# Reading a nanobody interface with an AlpA family regulator

The target is an AlpA family transcriptional regulator from Rhodanobacteraceae, possibly a single domain of it. Its binding site is largely helical, combining an arginine-rich stretch with acidic and nonpolar side chains.

Target sequence: MQSAPARQPLQWLRLPDLITRRRRSRSATYRDIEDGLFPPPVRLGANSSVWPEFEVDAIDRARLAGASDDDIRALVAQQVQNRKAAA

Starting nanobody: QVQLVESGGGLVQAGDSLRLSCAASGLTFSRSATGWFRQAPGREREFVASIGPSGNPYYGTDSVKGRFAISRDNAKNTMYLQMNSLKPEDTAVYYCAALGPVDGRKRKTYWGQGTQVTVSS

In silico complex, binder last:
């Protein structure tokens, strides 16, 4: 299960952090989200969007291990579902 | 040209400690997801630990957690795996791995040649 680790502090990334870290533009990032290959943001307010770092790290771990796009889509779907269960 | 070189493996007794090192060239560990995998004969390659660009560690099984610690020295561009309280079941070839830069929508995983760890009872 890809839920947040209970023993690690939650850290949040903003879009500029993602662009730097992933070396993908804003438009490419939102295209990845549209394609199911990256999780959607969590809204903090009207104009503030963040991503849990552990979710981004989990995608990187999966890619490190050789995950396909279909594997990533499944992981992202599970991450979104886990957010709902934690609410 | 990316190159990853592991070192620090060897033959030890159960209960001993070892520290594996992975030095990288052509790739900056502090900007990449990196980690350790292991493979015992006749088994599939198994995730051991990873460290994200921000330094967040992640571990595979509960049996590894608490005994192994992943770390990184950014100045030396070197990743480490400290392995404590080693058990015979930890016997494997240990590989370091790093997620390369984006090439289009794909990222290539770079692997070292591996270092043997053998734990006798």
């Amino acid at each position: 299960m890809q839920s947040a680790p209970a023993r690690q502090p939650l850290q949040w990334l903003r879009l500029p952090d993602l662009i730097t870290r992933r070396r993908r533009s804003r438009s490419a990032t939102y295209r990845d989200i549209e394609d199911g290959l990256f999780p959607p943001p969590v809204r903090l307010g009207a104009n503030s969007s963040v991503w849990p770092e552990f979710e981004v790290d989990a995608i990187d771990r999966a890619r490190l291990a050789g995950a396909s796009d279909d594997d990533i889509r499944a992981l992202v779907a599970q991450q979104v579902q886990n957010r709902k269960a934690a609410a | 040209q990316v190159q990853l070189v592991e070192s620090g493996g060897g033959l030890v007794q159960a209960g001993d400690s070892l520290r594996l090192s992975c030095a990288a060239s052509g790739l900056t560990f502090s900007r990449s997801a990196t980690g350790w995998f292991r493979q015992a004969p006749g088994r599939e390659r198994e995730f051991v630990a990873s460290i994200g660009p921000s330094g967040n560690p992640y571990y595979g099984t509960d049996s590894v957690k608490g005994r192994f610690a992943i770390s990184r020295d950014n100045a030396k561009n070197t990743m480490y795996l400290q392995m404590n309280s080693l058990k015979p079941e930890d016997t494997a070839v240990y590989y370091c791995a790093a997620l390369g830069p984006v090439d289009g929508r794909k990222r290539k995983t770079y692997w070292g040649q591996g270092t043997q760890v053998t734990v006798s009872s």

Numbering is sequential along each chain and follows no antibody scheme. All structures and effects come from computed assessment of the interface, with no experiment involved. Every substitution is in the binder. Each mutant is compared with the baseline, the best design so far, and is carried forward only if it improves on it.

## 1. Gly35→Arg

Problem: What does Gly35→Arg do in CDR1?

Solution: The mutant is predicted to bind far worse. Gly35 only grazes target Leu64, and with arginine no reliable complex emerges. A long, charged side chain may not fit beside this nonpolar residue.

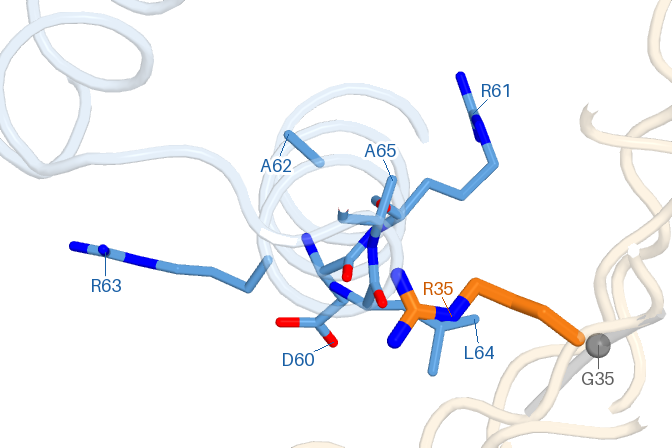
Gly35→Arg overlaid on the baseline pose near target Asp60 to Ala65, with the old side chain gray, the new one orange and target residues blue. In every panel, a dashed line is a polar contact in that particular model; only those that persist from model to model count as bonds in the text.

## 2. Tyr58→Lys

Problem: How does Tyr58→Lys fare in CDR2?

Solution: Computed binding drops sharply. Tyr58 hydrogen-bonds to target Asp57 and lies against both Asp57 and Arg61. The mutant's placement is uncertain, but lysine plausibly gives up nonpolar packing while bringing positive charge near Arg61.

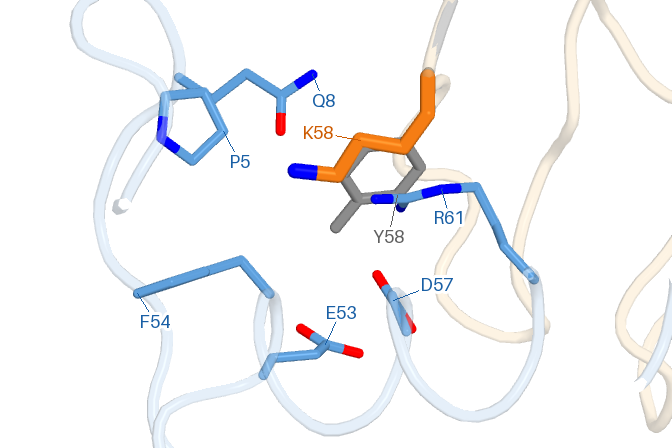
Tyr58→Lys overlaid on the baseline pose, with target Glu53, Phe54, Asp57 and Arg61.

## 3. Gly104→Glu + Thr109→Tyr

Problem: What follows from Gly104→Glu + Thr109→Tyr in CDR3?

Solution: The pair is expected to reduce affinity greatly. Gly104 makes a backbone hydrogen bond to target Arg24. Thr109 hydrogen-bonds to the backbone of target Arg63 and Leu64 and rests on Leu64. The mutant has no dependable structure, and either larger side chain could be responsible.

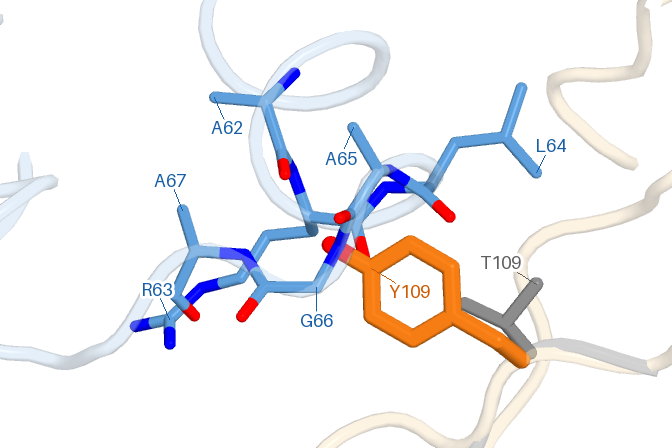
Thr109→Tyr overlaid on the baseline pose beside target Arg63, Leu64 and Ala65.

## 4. Ser54→Thr + Arg105→Tyr

Problem: How does Ser54→Thr + Arg105→Tyr compare, spanning CDR2 and CDR3?

Solution: It is far inferior by the score. Thr54 keeps serine's hydrogen bond to target Glu53. Tyr105, however, merely brushes target Arg24, losing arginine's salt bridges to target Asp32 and Asp35 and its packing on Leu37. Those losses are the likelier cause, though neither substitution is tested alone.

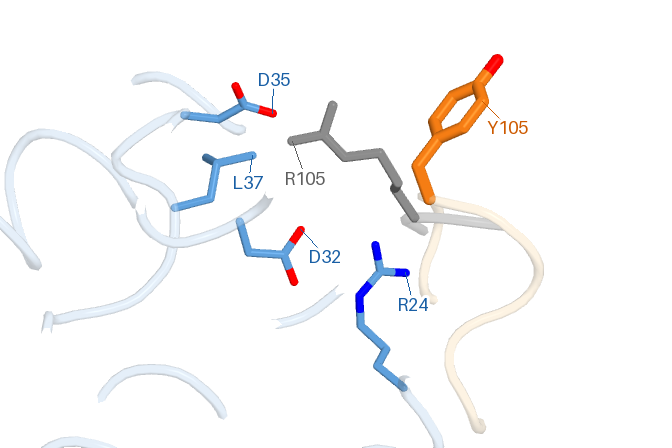
Arg105→Tyr with target Arg24, Asp32, Asp35 and Leu37.

## 5. Leu99→Arg + Arg105→Lys

Problem: Where does Leu99→Arg + Arg105→Lys leave CDR3?

Solution: Predicted binding is much weaker, and no trustworthy arrangement appears. Leu99 sits against target Asp60, Arg63 and Leu64, where a charged replacement may pack poorly. Lys105 retains the charge but lacks arginine's forked hydrogen-bonding group. Their effects cannot be separated.

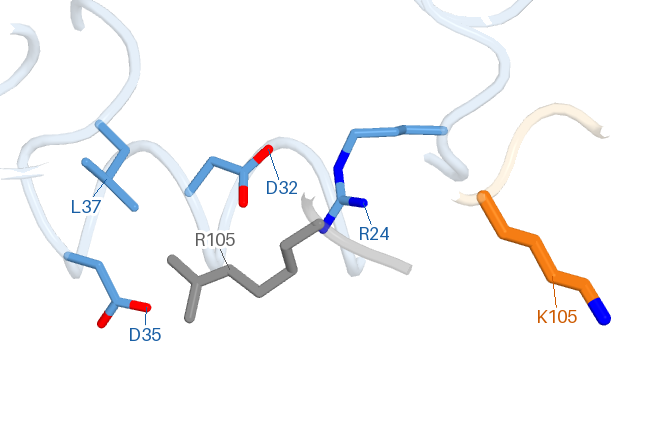
Arg105→Lys overlaid on the baseline pose, with target Arg24, Asp32, Asp35 and Leu37.

## 6. Ser54→Lys + Thr109→Trp

Problem: What is the effect of Ser54→Lys + Thr109→Trp?

Solution: Computed binding falls steeply. Both substitutions remove small hydroxyl side chains that hydrogen-bond to the target, Ser54 at Glu53 and Thr109 at the Arg63 and Leu64 backbone. Crowding is plausible, but the mutant cannot be placed securely enough to tell.

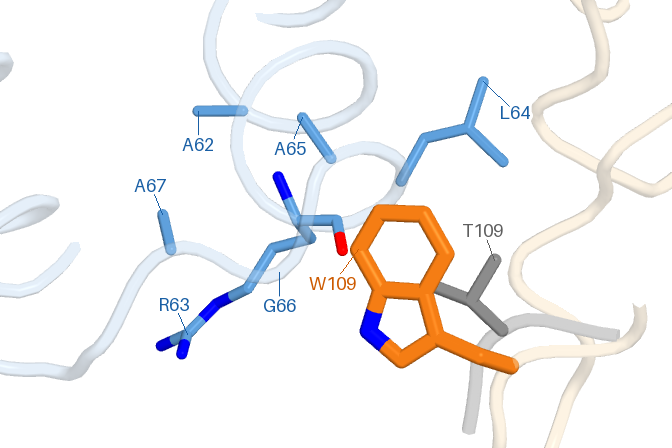
Thr109→Trp overlaid on the baseline pose near target Arg63 to Gly66.

## 7. Ser50→Arg

Problem: What happens with Ser50→Arg in CDR2?

Solution: This mutant is predicted to bind much worse. Ser50 lies against target Arg61, so arginine would add bulk and like charge there. That remains an inference, since no convincing complex is found.

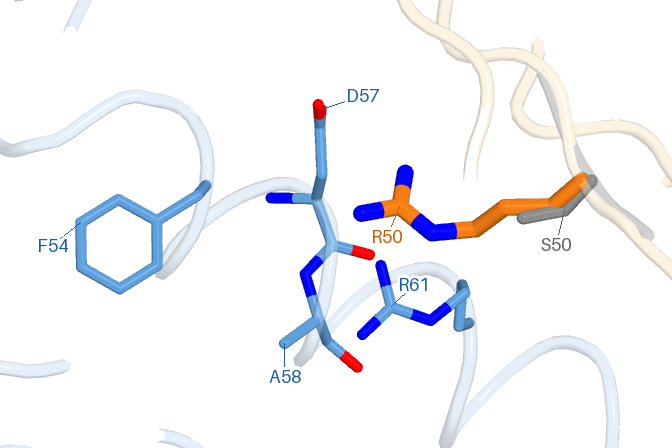
Ser50→Arg overlaid on the baseline pose, with target Phe54, Asp57, Ala58 and Arg61.

## 8. Val102→Gly

Problem: What does Val102→Gly do in CDR3?

Solution: It is predicted to bind better and becomes the baseline. Valine only skims target Arg22 and Arg24, and glycine only skims Arg23. Binder Arg107 even loses its salt bridge to target Asp60. The contacts do not explain the gain, though removing a branched side chain may let the loop settle more easily.

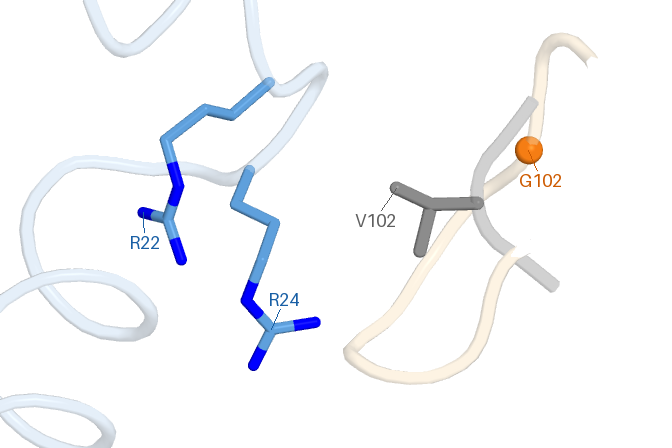
Val102→Gly beside target Arg22 and Arg24.

## 9. Thr34→Gln + Gly102→Asp

Problem: How does Thr34→Gln + Gly102→Asp fare across CDR1 and CDR3?

Solution: Computed binding is essentially unchanged, so the baseline keeps Thr34 and Gly102. Position 34 stays marginal to target Leu64, as does position 102 to target Arg23. Binder Pro101 gains a backbone hydrogen bond to Arg23, but the new aspartate forms no salt bridge.

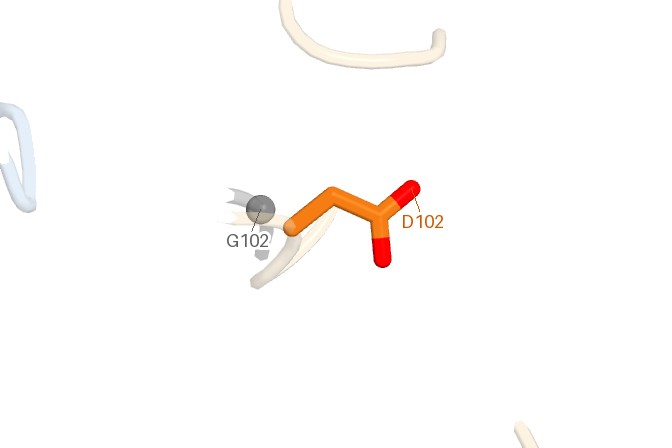
Gly102→Asp, with no target residue near enough to be drawn.

## 10. Gly52→Tyr + Tyr58→Ile

Problem: What comes of Gly52→Tyr + Tyr58→Ile in CDR2?

Solution: The pair is expected to enhance affinity, and both substitutions join the baseline. Gly52 hardly reaches target Asp57. Tyr52 lies against target Arg21, Arg22 and Asp60 and hydrogen-bonds to Asp57 and Asp60, chemistry well suited to a ring tipped with a hydroxyl. Ile58 gives up the old hydrogen bond to Asp57 but still packs against Asp57 and Arg61.

The binder also shifts. Its Pro53 moves from target Arg21 to Arg22 and Arg23, while its Ala33 and Ser50 lose their packing. Tyr52 looks important, but the credit belongs to the pair.

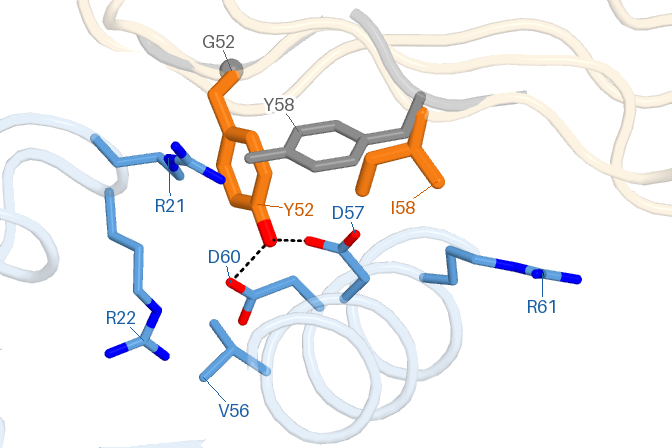
Gly52→Tyr + Tyr58→Ile with the old binder overlaid on the new pose, among target Arg21, Arg22, Asp57, Asp60 and Arg61.

## 11. Arg31→Asp + Asp103→Tyr

Problem: What does Arg31→Asp + Asp103→Tyr do across CDR1 and CDR3?

Solution: The mutant is greatly inferior by the score. Binder Asp31 turns a like-charge encounter with target Arg23 into a salt bridge. But Asp103 hydrogen-bonds to the side chain and backbone of target Ser25, packs against Ala28 and makes a backbone hydrogen bond to the target's own Arg31. Tyr103 keeps none of this, and binder Gly102 loses its backbone bond to target Arg24. These losses probably outweigh the new charge pairing.

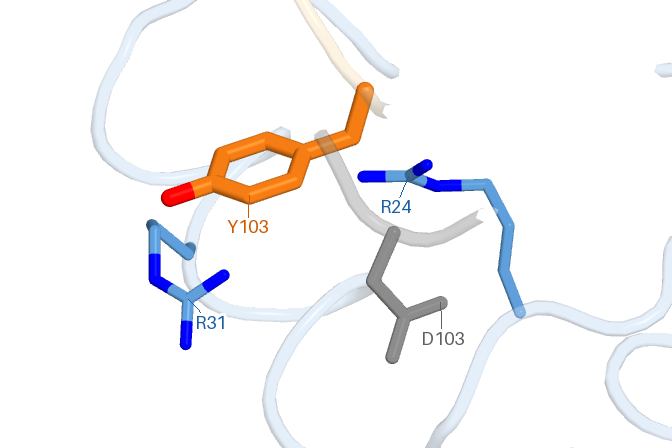
Asp103→Tyr with the old binder overlaid on the new pose, beside target Arg24 and Arg31.

## 12. Ser50→Thr

Problem: How does Ser50→Thr fare in CDR2?

Solution: Computed binding goes down markedly. Both side chains make only glancing contact with target Leu64, and binder Tyr52 actually gains packing on target Asp57. The contacts leave the drop unexplained, although both replacements tried for Ser50 are larger, suggesting limited room.

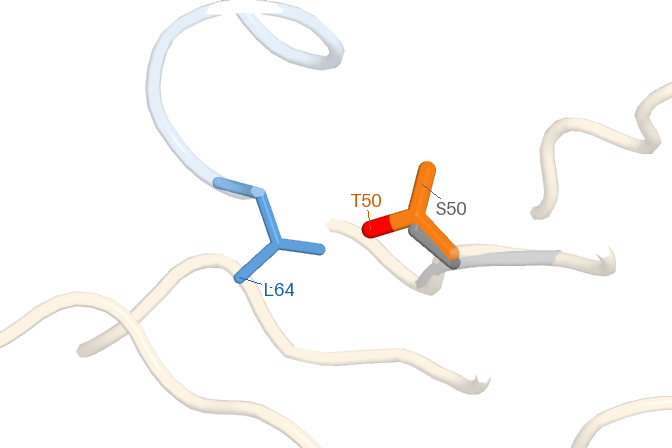
Ser50→Thr beside target Leu64.

## 13. Arg105→Gly + Thr109→Ser

Problem: What follows from Arg105→Gly + Thr109→Ser in CDR3?

Solution: The mutant is predicted to bind worse. Gly105 loses arginine's salt bridge to target Asp35 and its packing on target Arg31. Ser109 retains a hydroxyl but not threonine's hydrogen bonds or packing at target Arg63 and Leu64. Binder Gly102 and Asp103 also lose their bonds to target Arg24 and Ser25, suggesting that the loop's contacts support one another.

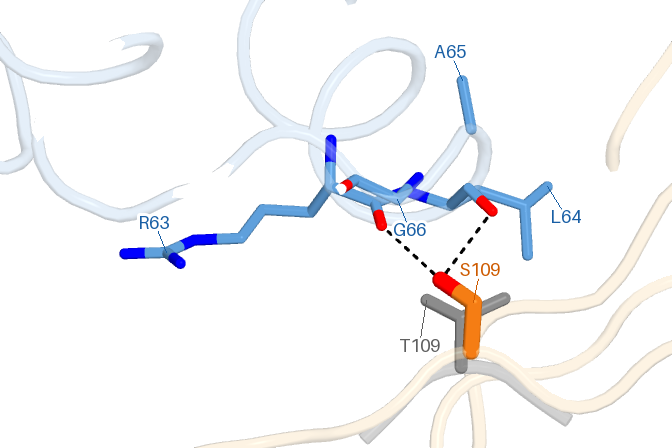
Thr109→Ser with target Arg63, Leu64, Ala65 and Gly66.

## 14. Ser54→Arg

Problem: What is the effect of Ser54→Arg in CDR2?

Solution: It is expected to reduce affinity substantially. In this baseline, Ser54 nestles against target Arg21, sharing a backbone-to-backbone hydrogen bond. Arg54 rests on target Thr20 instead, and binder Tyr52 loses its packing on Arg22 and its hydrogen bonds to Asp57 and Asp60. The larger side chain appears to unseat the loop.

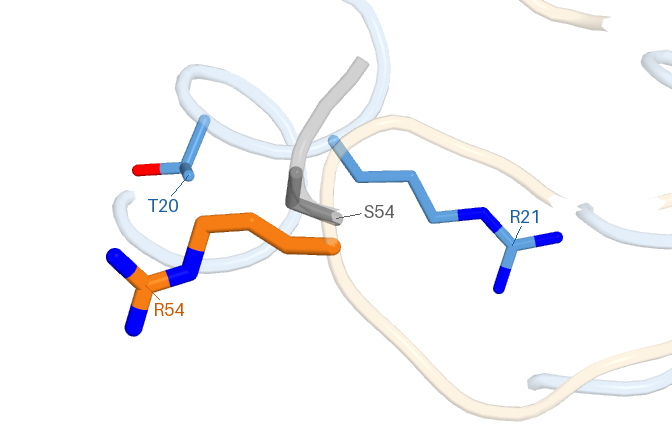
Ser54→Arg beside target Thr20 and Arg21.

## 15. Ser54→Asn + Asp103→Tyr

Problem: How does Ser54→Asn + Asp103→Tyr compare?

Solution: Predicted binding is far poorer. Asn54 preserves the contacts with target Arg21 and adds packing on Thr20. Tyr103 has no lasting hold on the target, and binder Gly102 and Gly104 lose their backbone bonds to target Arg24. Asp103→Tyr is again the main suspect, though it is never tested alone.

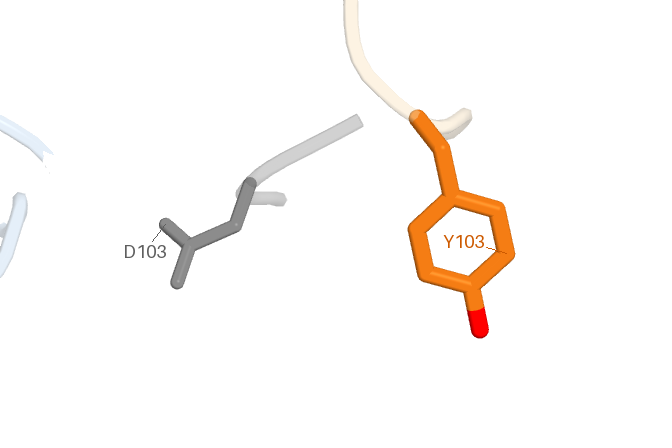
Asp103→Tyr with the old binder overlaid on the new pose and no target residue near enough to be drawn.

## 16. Ser30→Leu + Ala97→Asp

Problem: What happens with Ser30→Leu + Ala97→Asp in CDR1 and CDR3?

Solution: The pair is far inferior by the score and yields no reliable complex. Ser30 scarcely meets target Arg23, whereas Ala97 sits against target Leu64. Pressing a carboxylate onto leucine is probably costly, but Leu30 may contribute too.

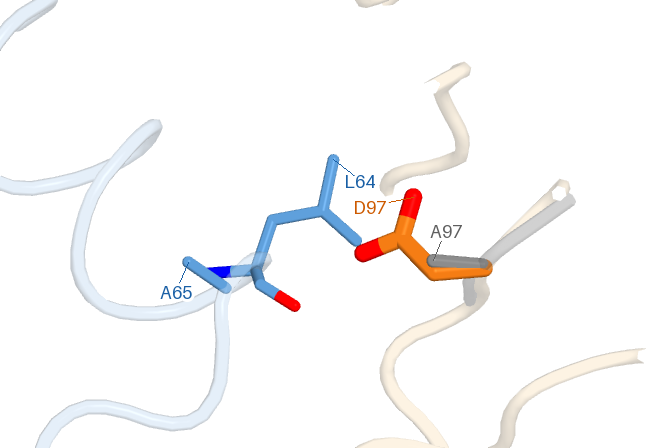
Ala97→Asp overlaid on the baseline pose beside target Leu64 and Ala65.

## What this target wants from a binder

The best design carries Gly52→Tyr + Tyr58→Ile + Val102→Gly. It is predicted to bind far better than the starting nanobody, and its interface is modelled with confidence.

Best design: QVQLVESGGGLVQAGDSLRLSCAASGLTFSRSATGWFRQAPGREREFVASIYPSGNPIYGTDSVKGRFAISRDNAKNTMYLQMNSLKPEDTAVYYCAALGPGDGRKRKTYWGQGTQVTVSS

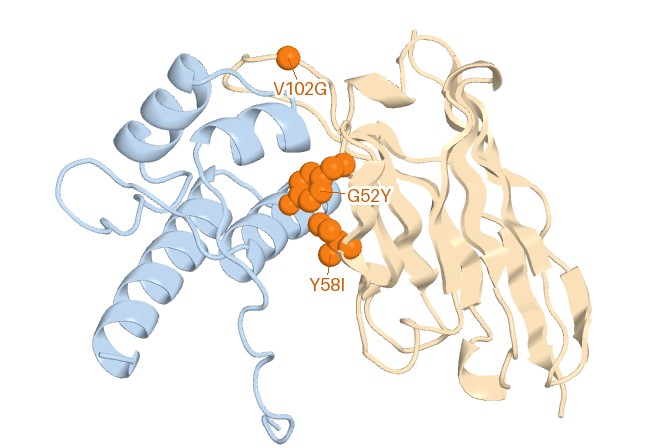
The whole complex, with the target pale blue, the binder pale orange and side chains that differ from the start as orange spheres.

In CDR2, the predictions favor Tyr52, whose ring meets target Arg21 and Arg22 while it hydrogen-bonds to Asp57 and Asp60. It is partnered by nonpolar Ile58 against target Asp57 and Arg61, with small serines at binder positions 50 and 54.

In CDR3, they favor glycine over valine at 102, with Gly102 and Gly104 offering backbone bonds to target Arg24. Binder Asp103 hydrogen-bonds to target Ser25, Arg105 pairs with target Asp35, and Thr109 holds the backbone of target Arg63 and Leu64. Nonpolar binder residues Phe37, Ala97 and Trp111 cover the target's Leu64 and Ala65 patch. Evidence for several of these positions rests on paired substitutions or modelled contacts alone.

The predictions disfavor arginine at binder positions 35, 50 and 54, lysine at 58, and even threonine at 50. They also caution against charge facing target Leu64 and aromatic replacements at binder positions 103, 105 and 109. On this arginine-rich surface, they favor preserving packing and hydrogen-bond networks over simply matching charges.